The target is a stress-response A/B barrel domain-containing protein from Tetrasphaera japonica.

Target sequence: MPDPGGHEPKPTRSLTHSTADGRKDTIMAIQQVTLSWLKEPDNEDHIRRLTEAAEKLKEIPGVCEVSIHPCARLGRPSQDETFHSALVVRFESAEAARAYGPHPLHVRAAELSQELTTQVRSYSYEL

Starting nanobody, numbered sequentially along its chain: QVQLVESGGGLVQAGGSLRLSCAASGSNLNADFMGWYRQAPGKERELVAAIFIDGDTIYADSVKGRFTISRDNAKNTVYLQMNSLKPEDTAVYYCNFFDEDDIGGSESFRFYWGKGTPVTVSS

Predicted complex (target, then binder):
Amino acid sequence: MPDPGGHEPKPTRSLTHSTADGRKDTIMAIQQVTLSWLKEPDNEDHIRRLTEAAEKLKEIPGVCEVSIHPCARLGRPSQDETFHSALVVRFESAEAARAYGPHPLHVRAAELSQELTTQVRSYSYEL
Amino acid sequence: QVQLVESGGGLVQAGGSLRLSCAASGSNLNADFMGWYRQAPGKERELVAAIFIDGDTIYADSVKGRFTISRDNAKNTVYLQMNSLKPEDTAVYYCNFFDEDDIGGSESFRFYWGKGTPVTVSS
Repeated sequence: MPDPGGHEPKPTRSLTHSTADGRKDTIMAIQQVTLSWLKEPDNEDHIRRLTEAAEKLKEIPGVCEVSIHPCARLGRPSQDETFHSALVVRFESAEAARAYGPHPLHVRAAELSQELTTQVRSYSYEL
Repeated sequence: QVQLVESGGGLVQAGGSLRLSCAASGSNLNADFMGWYRQAPGKERELVAAIFIDGDTIYADSVKGRFTISRDNAKNTVYLQMNSLKPEDTAVYYCNFFDEDDIGGSESFRFYWGKGTPVTVSS
């Protein structure tokens, strides 16, 4: 039977709060999307290893959500459908996103990506 | 080809100081961050400190207030000043540069690792 629990990421609340004098102290949640082009896109072992490394990123302080999914091939001419997978990481703040880079779990995932991909493109944006 | 050369390790008494250096040879890098990591026997490699291109720093809680990371961008060199050393600081210390090359859209980012410099802190 399929797992009835299903995996659905909890929404991360965007945080804006005011100080006592009415100014907003903005805590900007950050989402990062990394698009990957795989050296061997049909290699199920490579896909599994990347997925396992991505799952460990949830252990990094300030990482709220991680998902990794294949390109949706919808046949839309205006979309770049050449990438093979997208890694999405949500951070509680810009500070968390910055600390993520040198964290050993991220460094290990990036080394695996360097081994298994021909190209990556990363984008971070405010939520 | 980029190579990282660490120096400055050695044997030191508890309470002493060492200064580690790591220089990148071969080319001028625009490292997004540079870092020091350490690995004691039987343990996983851990982050000690990192410094970003804008000068911001991150430290492991265990070294905060005792260690200082700095960088010299003109020389592609990262330093770690280690003060008030403790026996638990004993490890092989590795430097790491993360370089990002956005020219041409190729797979150009690289982690570069040094070969490591041993540090032993005796009690």

Every structure and outcome here is a computed prediction, and no binding was measured.

Problem: Could you tell me whether p.Phe111Val weakens the starting binder?

Solution: It is predicted to bind far more strongly, and this design becomes the reference. In CDR3, Phe111 lies against target Val107 and Glu111. Valine rests on target Ala110 and Glu111 instead, and its backbone hydrogen-bonds to Gln114. Binder Tyr37 also gains contact with target Pro104, and binder Phe98 with target His106 and Ala110. The smaller side chain probably lets the binder settle closer to this helix.

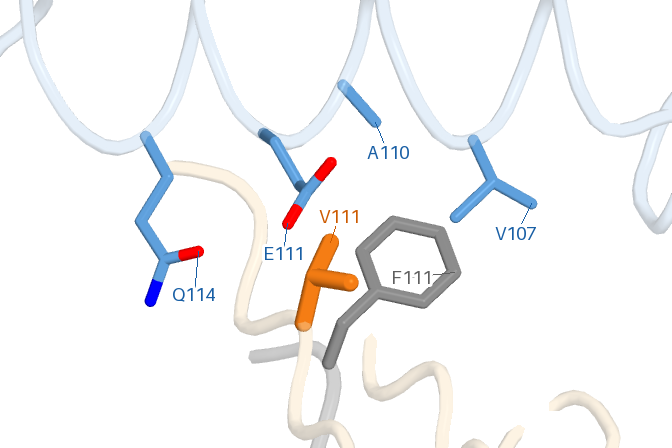
The p.Phe111Val site, with the old side chain gray, the new one orange, and target Val107, Ala110, Glu111 and Gln114 blue. The close-ups each come from a single predicted structure, whose polar contacts are dashed; a bond that most other predictions lack is treated as absent in the text.

Problem: How does p.Phe33Tyr + p.Phe98Asn + p.Glu107Asp + p.Phe109Tyr stack up against the reference?

Solution: Behind it in predicted binding. In CDR1, Tyr33 adds a hydrogen bond to the target's Gly101 backbone but loses Val107. In CDR3, Asp107 gains a salt bridge to target Arg121, and Tyr109 keeps the old contacts. Asn98, however, only grazes target His106, where phenylalanine covered both it and Ala110. Lost nonpolar contact may outweigh the new bonds, though no mutation is isolated.

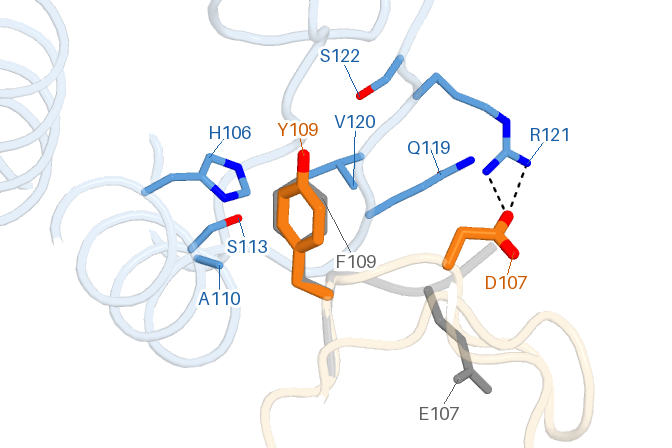
The p.Phe109Tyr and p.Glu107Asp sites with target Ala110, Ser113, Val120 and Arg121.

Problem: Give me a call on p.Phe52Gln + p.Asp54Glu + p.Gly105Tyr + p.Val111Leu: keep, cut or indifferent?

Solution: Cut; predicted binding worsens. In CDR2, Gln52 hydrogen-bonds to the target's Arg98 backbone but gives up Pro102, and Glu54 loses the salt bridge to Arg98. In CDR3, Tyr105 lacks glycine's backbone bond to target Gln119, and Leu111 leaves target Ala110. New contacts elsewhere, including a salt bridge from binder Arg45 to target Glu111, apparently fail to compensate.

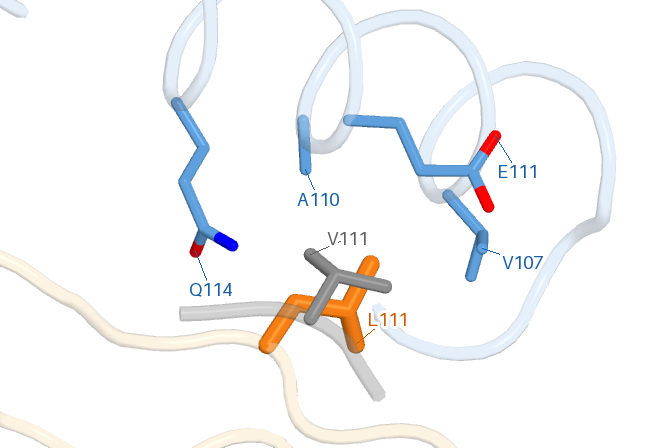
The p.Val111Leu site with target Val107, Ala110, Glu111 and Gln114.

Problem: Should p.Ser106Arg bind worse than the reference?

Solution: No, it should bind about the same, so the reference stays. Serine and arginine at this CDR3 position both merely brush target Gln119. Hydrogen bonds from binder Glu100 to target Ser122 and from binder Ser108 to target Ser113 disappear, suggesting that neither is essential.

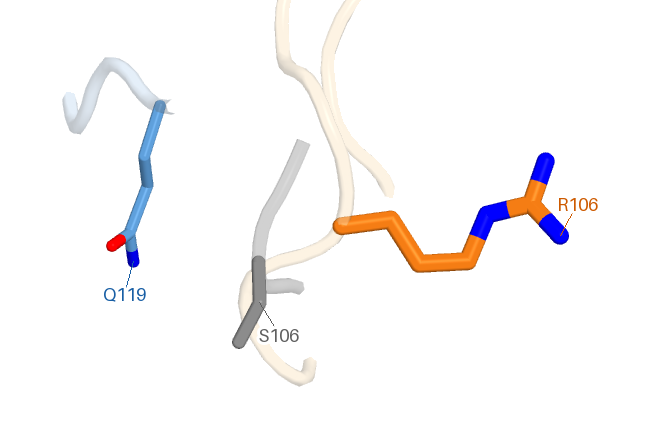
The p.Ser106Arg site with target Gln119.

Problem: I wonder, does p.Phe109Ile make a weaker binder?

Solution: It is predicted to be equivalent, and the reference stands. Isoleucine loses the ring's contact with target Ser113 but still covers Ala110 and Val120, while binder Gly105 and Ser108 lose hydrogen bonds. This nonpolar patch between helix and strand seems not to require an aromatic partner.

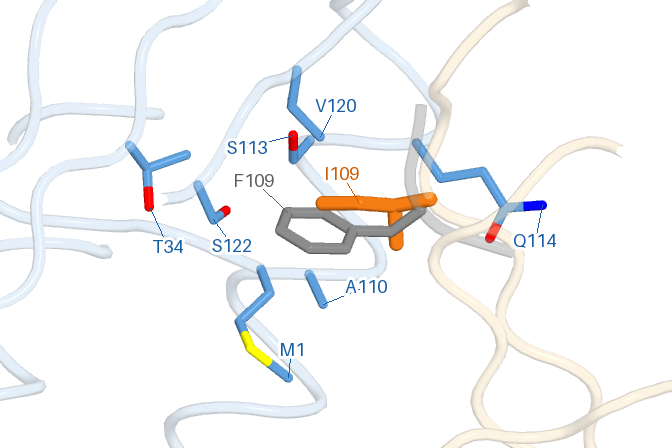
The p.Phe109Ile site with target Ala110, Ser113 and Val120.

Problem: Where does p.Phe33Tyr + p.Phe98Trp + p.Ser108Arg + p.Phe109Trp stand against the reference?

Solution: Its predicted binding falls behind. Both tryptophans reach only the target residues that the phenylalanines already touch. Arg108 forfeits serine's hydrogen bonds to target Ser113 and Thr117, and Tyr33 again trades target Val107 for a bond to Gly101. The added bulk finds no new partners, but the cause of the decline is unresolved.

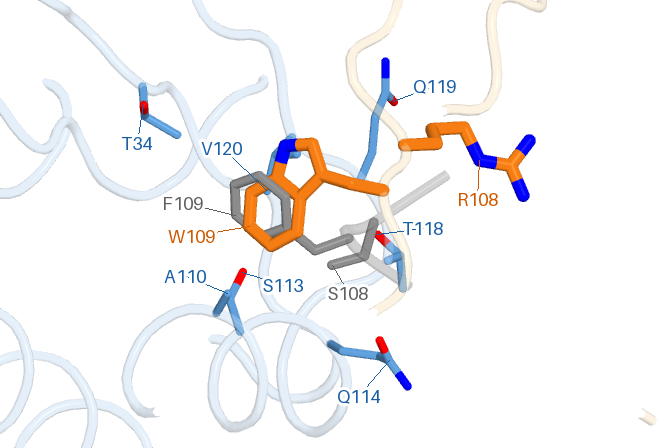
The p.Phe109Trp and p.Ser108Arg sites with target Ala110, Ser113 and Val120.

Problem: Keep, cut or indifferent on p.Ser108Asn?

Solution: Indifferent; predicted binding is flat, so the reference remains. Serine bonds to target Thr117 and the Ser113 backbone, whereas asparagine's amide reaches the backbone and side chain of both. Binder Glu107 also pairs with target Arg121, but binder Glu100 and Gly105 lose their bonds. The gains may simply balance the losses.

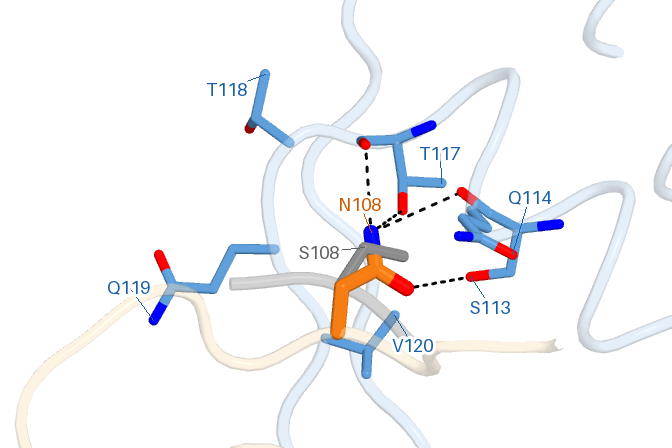
The p.Ser108Asn site with target Ser113 and Thr117.

Problem: May I ask whether p.Glu107Tyr should bind worse than the reference?

Solution: No, about the same is expected, and the reference holds. Glutamate only skims the target strand from Thr118 to Val120. Tyrosine lies against Val120 and forms a backbone-to-backbone hydrogen bond with it, while binder Ser106 engages target Gln119. Binder Glu100, Gly105 and Ser108 lose bonds, so the loop seems to exchange one grip for another.

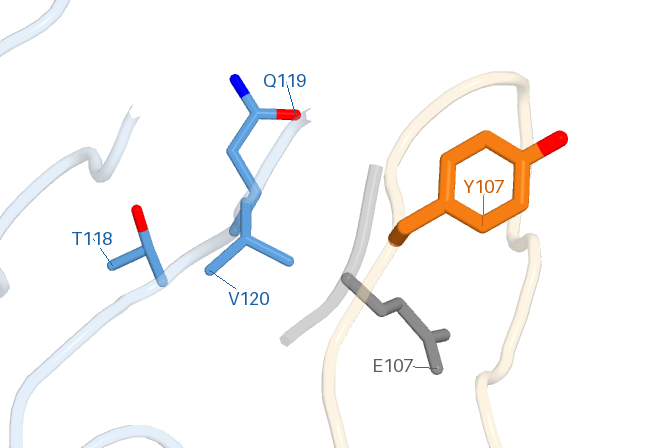
The p.Glu107Tyr site with target Thr118, Gln119 and Val120.

Problem: Might p.Phe33Tyr + p.Asp54Glu + p.Asp56Tyr + p.Gly105Asn weaken the binder?

Solution: Yes, the prediction is a weaker binder. Glu54 keeps its salt bridge to target Arg98 this time, but neighbouring Tyr56 replaces aspartate's charge pairing with simple contact. Asn105 loses the backbone bond to target Gln119, and Tyr33 makes the same trade as before. Poorer charge matching around Arg98 is one possible cause.

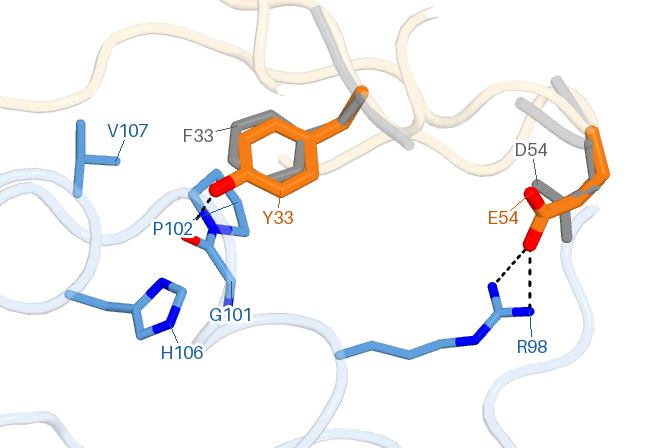
The p.Phe33Tyr and p.Asp54Glu sites with target Arg98, Gly101, Pro102 and Val107.

Problem: How does p.Val111Tyr compare with the reference?

Solution: It falls far behind in predicted binding. Tyrosine keeps valine's contacts, including the backbone bond to target Gln114, and adds Val107. Binder Glu100, Gly105 and Ser108 lose bonds, but p.Glu107Tyr sheds those without penalty. Since phenylalanine also fares much worse than valine, the likely lesson is that a ring is too bulky against this helix.

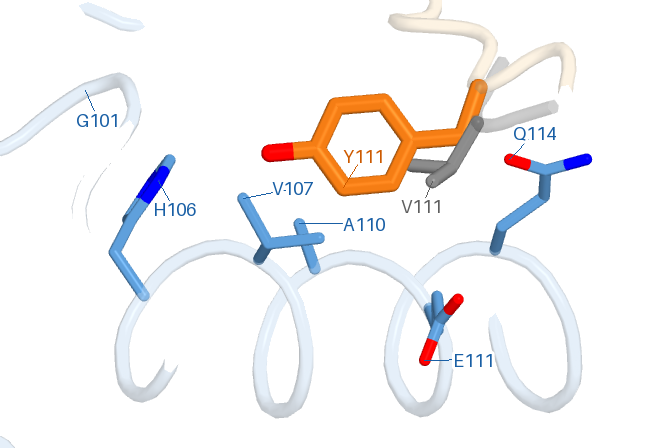
The p.Val111Tyr site with target Val107, Ala110, Glu111 and Gln114.

Problem: What is your call on p.Ser108Val?

Solution: Indifferent; computed binding is level, and the reference is unchanged. Valine cannot make serine's side-chain bonds to target Ser113 and Thr117, and only grazes Thr118 and Val120. With serine, asparagine and valine all comparable, hydrogen bonding at this position appears optional.

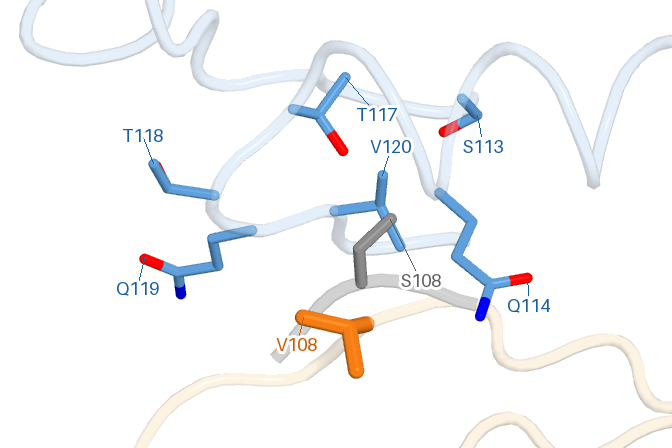
The p.Ser108Val site with target Ser113, Thr117, Thr118 and Val120.

Problem: Would you expect p.Asp99Gly + p.Asp101Leu + p.Glu107His + p.Phe109Ile to bind worse than the reference?

Solution: No, it should bind better, and it becomes the reference with all four mutations added to p.Phe111Val. His107 pairs backbones with target Val120 and rests on Arg121, where glutamate made only glancing contact with the strand. Ile109 covers target Ala110 and Val120. Binder positions 99 and 101 have no lasting target contact before or after.

The contacts do not fully explain the gain, since Ile109 alone is neutral, as is the same backbone pairing made by Tyr107. Removing three negative charges or reshaping CDR3 may help.

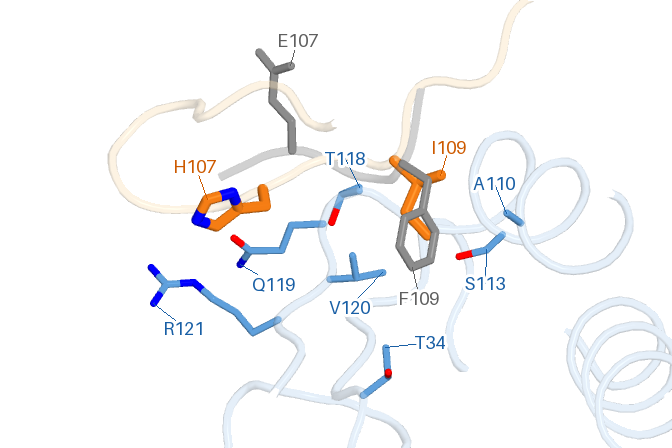
The p.Phe109Ile and p.Glu107His sites with target Ala110, Val120 and Arg121.

Problem: Could you say whether p.Ala31Val + p.Asp56Gly + p.Phe98Asn + p.Ile109Leu makes a weaker binder?

Solution: Yes, weaker in the prediction. Position 31 in CDR1 stays clear of the target, and Leu109 preserves isoleucine's contacts. Gly56 gives up the salt bridge to target Arg98, and Asn98 no longer sits firmly on target His106 and Ala110. These two losses are plausible causes, though they cannot be separated.

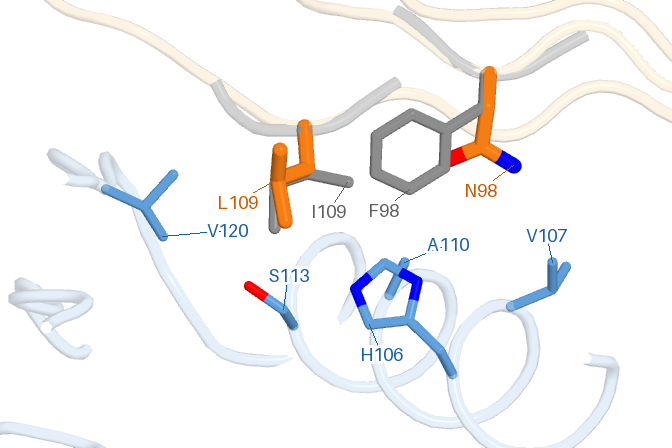
The p.Ile109Leu and p.Phe98Asn sites with target His106, Ala110 and Val120.

Problem: How does p.Ile58Leu measure up to the reference?

Solution: Roughly level in predicted binding, so isoleucine stays. This CDR2 side chain shifts from target Pro102 to Ala99, and binder Asp56 loses some contact with target Arg98 while keeping its salt bridge. One nonpolar contact seems to substitute for another.

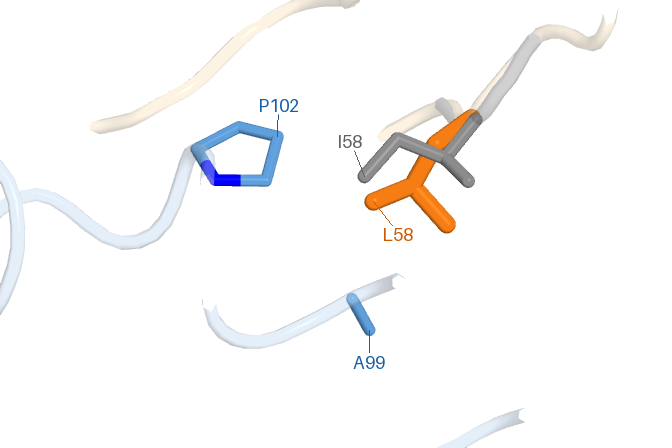
The p.Ile58Leu site with target Ala99 and Pro102.

Problem: Is p.His107Trp a keep, a cut or a matter of indifference?

Solution: Indifference; modelled binding is flat, and histidine stays. The larger ring lies on target Val120 instead of Arg121, while the backbone bond to Val120 persists. That bond needs no particular side chain, which may explain the tolerance.

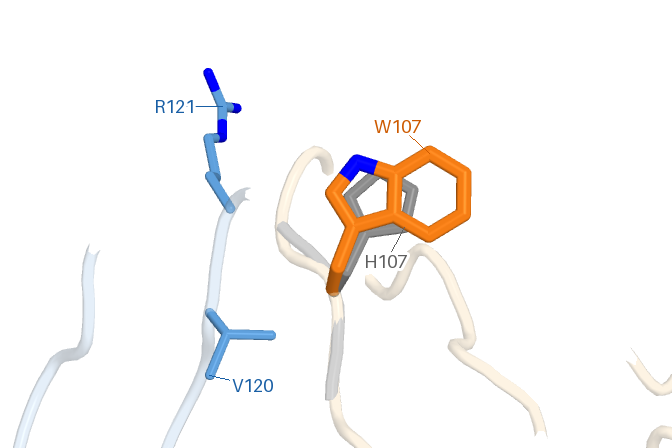
The p.His107Trp site with target Val120 and Arg121.

Problem: Should we expect p.Phe33Tyr + p.Asp54Arg + p.Asn96Leu + p.Val111Ile to bind worse than the reference?

Solution: Yes, worse binding is expected. Arg54 loses the salt bridge to target Arg98, a like charge. Ile111 lacks the backbone bond to target Gln114. Leu96 in CDR3 gains firm contact with target Val107, but framework Trp113 loses it. Tyr33 again bonds to target Gly101; every design containing it so far falls behind, though always alongside other mutations.

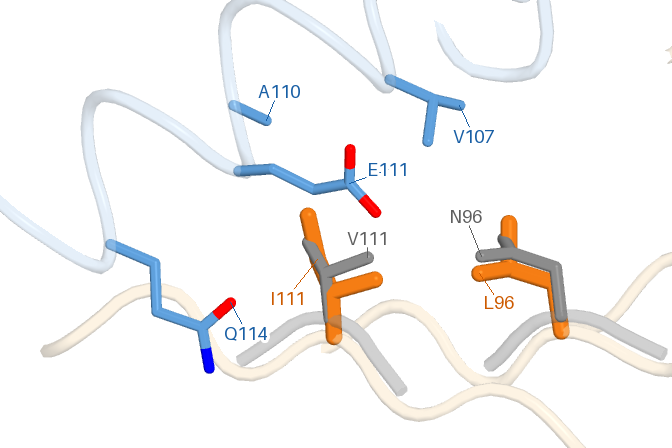
The p.Val111Ile and p.Asn96Leu sites with target Val107, Ala110, Glu111 and Gln114.

Problem: I was wondering, does p.Phe52Gln + p.Asp54Ser + p.Ile58Leu + p.Gly105Phe weaken binding?

Solution: Yes, predicted binding is far weaker. Gln52 bonds to the target's Arg98 backbone but loses the ring's snug contact with Arg98 and Pro102. Leu58 also leaves Pro102. Ser54 and the unmutated Asp56 both lose their salt bridges to Arg98, and Phe105 lacks glycine's backbone bond to target Arg121. Leu58 alone is neutral, so the wider loss of CDR2's hold is a likelier explanation.

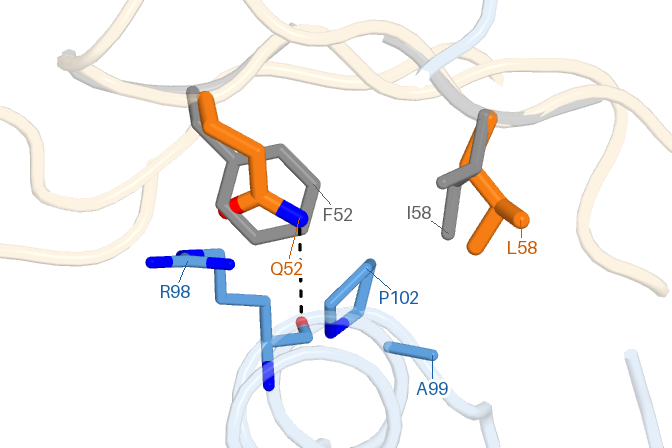
The p.Phe52Gln and p.Ile58Leu sites with target Arg98, Ala99 and Pro102, the old binder laid onto the new pose.

Problem: How does p.Phe52Asp stack up against the reference?

Solution: Behind it in predicted binding. Aspartate might seem a natural partner for target Arg98, yet it makes no lasting contact, whereas phenylalanine rests on both Arg98 and Pro102. Binder Asp54 and Asp56 lose their salt bridges too. The ring may hold the arginine in place for them, or a third acid may disturb the loop.

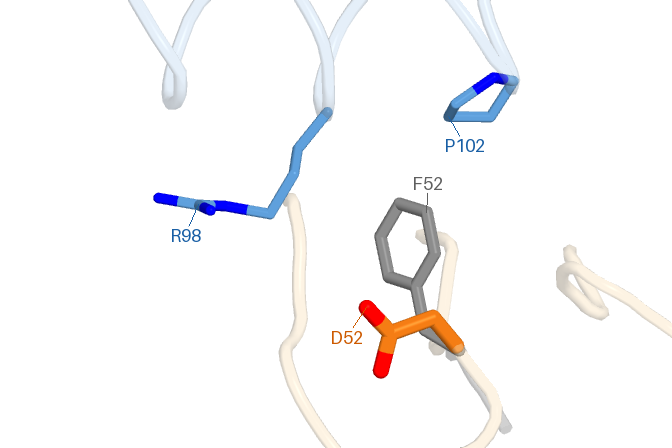
The p.Phe52Asp site with target Arg98 and Pro102.

The best design overall is p.Asp99Gly + p.Asp101Leu + p.Glu107His + p.Phe109Ile + p.Phe111Val. It is predicted to bind far better than the start, and its modelled interface is a confident one.

Final sequence: QVQLVESGGGLVQAGGSLRLSCAASGSNLNADFMGWYRQAPGKERELVAAIFIDGDTIYADSVKGRFTISRDNAKNTVYLQMNSLKPEDTAVYYCNFFGELDIGGSHSIRVYWGKGTPVTVSS

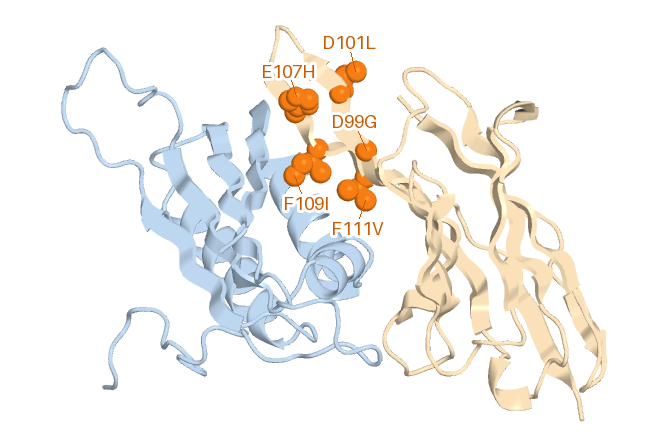
The final complex, with the target pale blue, the binder pale orange and the side chains that differ from the start as orange spheres.

The predictions favor a binder that covers target Pro102 with nonpolar and aromatic side chains, here Phe33, Tyr37, Leu47, Ala50, Phe52 and Ile58, with Tyr37 also bonding to its backbone. At target Arg98, they favor the ring of binder Phe52 together with the acids Asp54 and Asp56.

Along the target helix from His106 to Gln114, the clearest preference is for compact valine at binder position 111. Binder Phe98 covers target His106 and Ala110, and binder Trp113 meets target Val107 and Glu111. Binder position 109 accepts either phenylalanine or isoleucine against target Ala110 and Val120. Beside the target strand, binder positions 106 to 108 tolerate varied side chains, and extra hydrogen bonds there bring no clear gain on their own.

The predictions argue against an aromatic ring at binder position 111 and against aspartate at 52. On weaker evidence, from combined mutations only, they also discourage Tyr33, Asn98, replacing Gly105 and removing the acids that face target Arg98.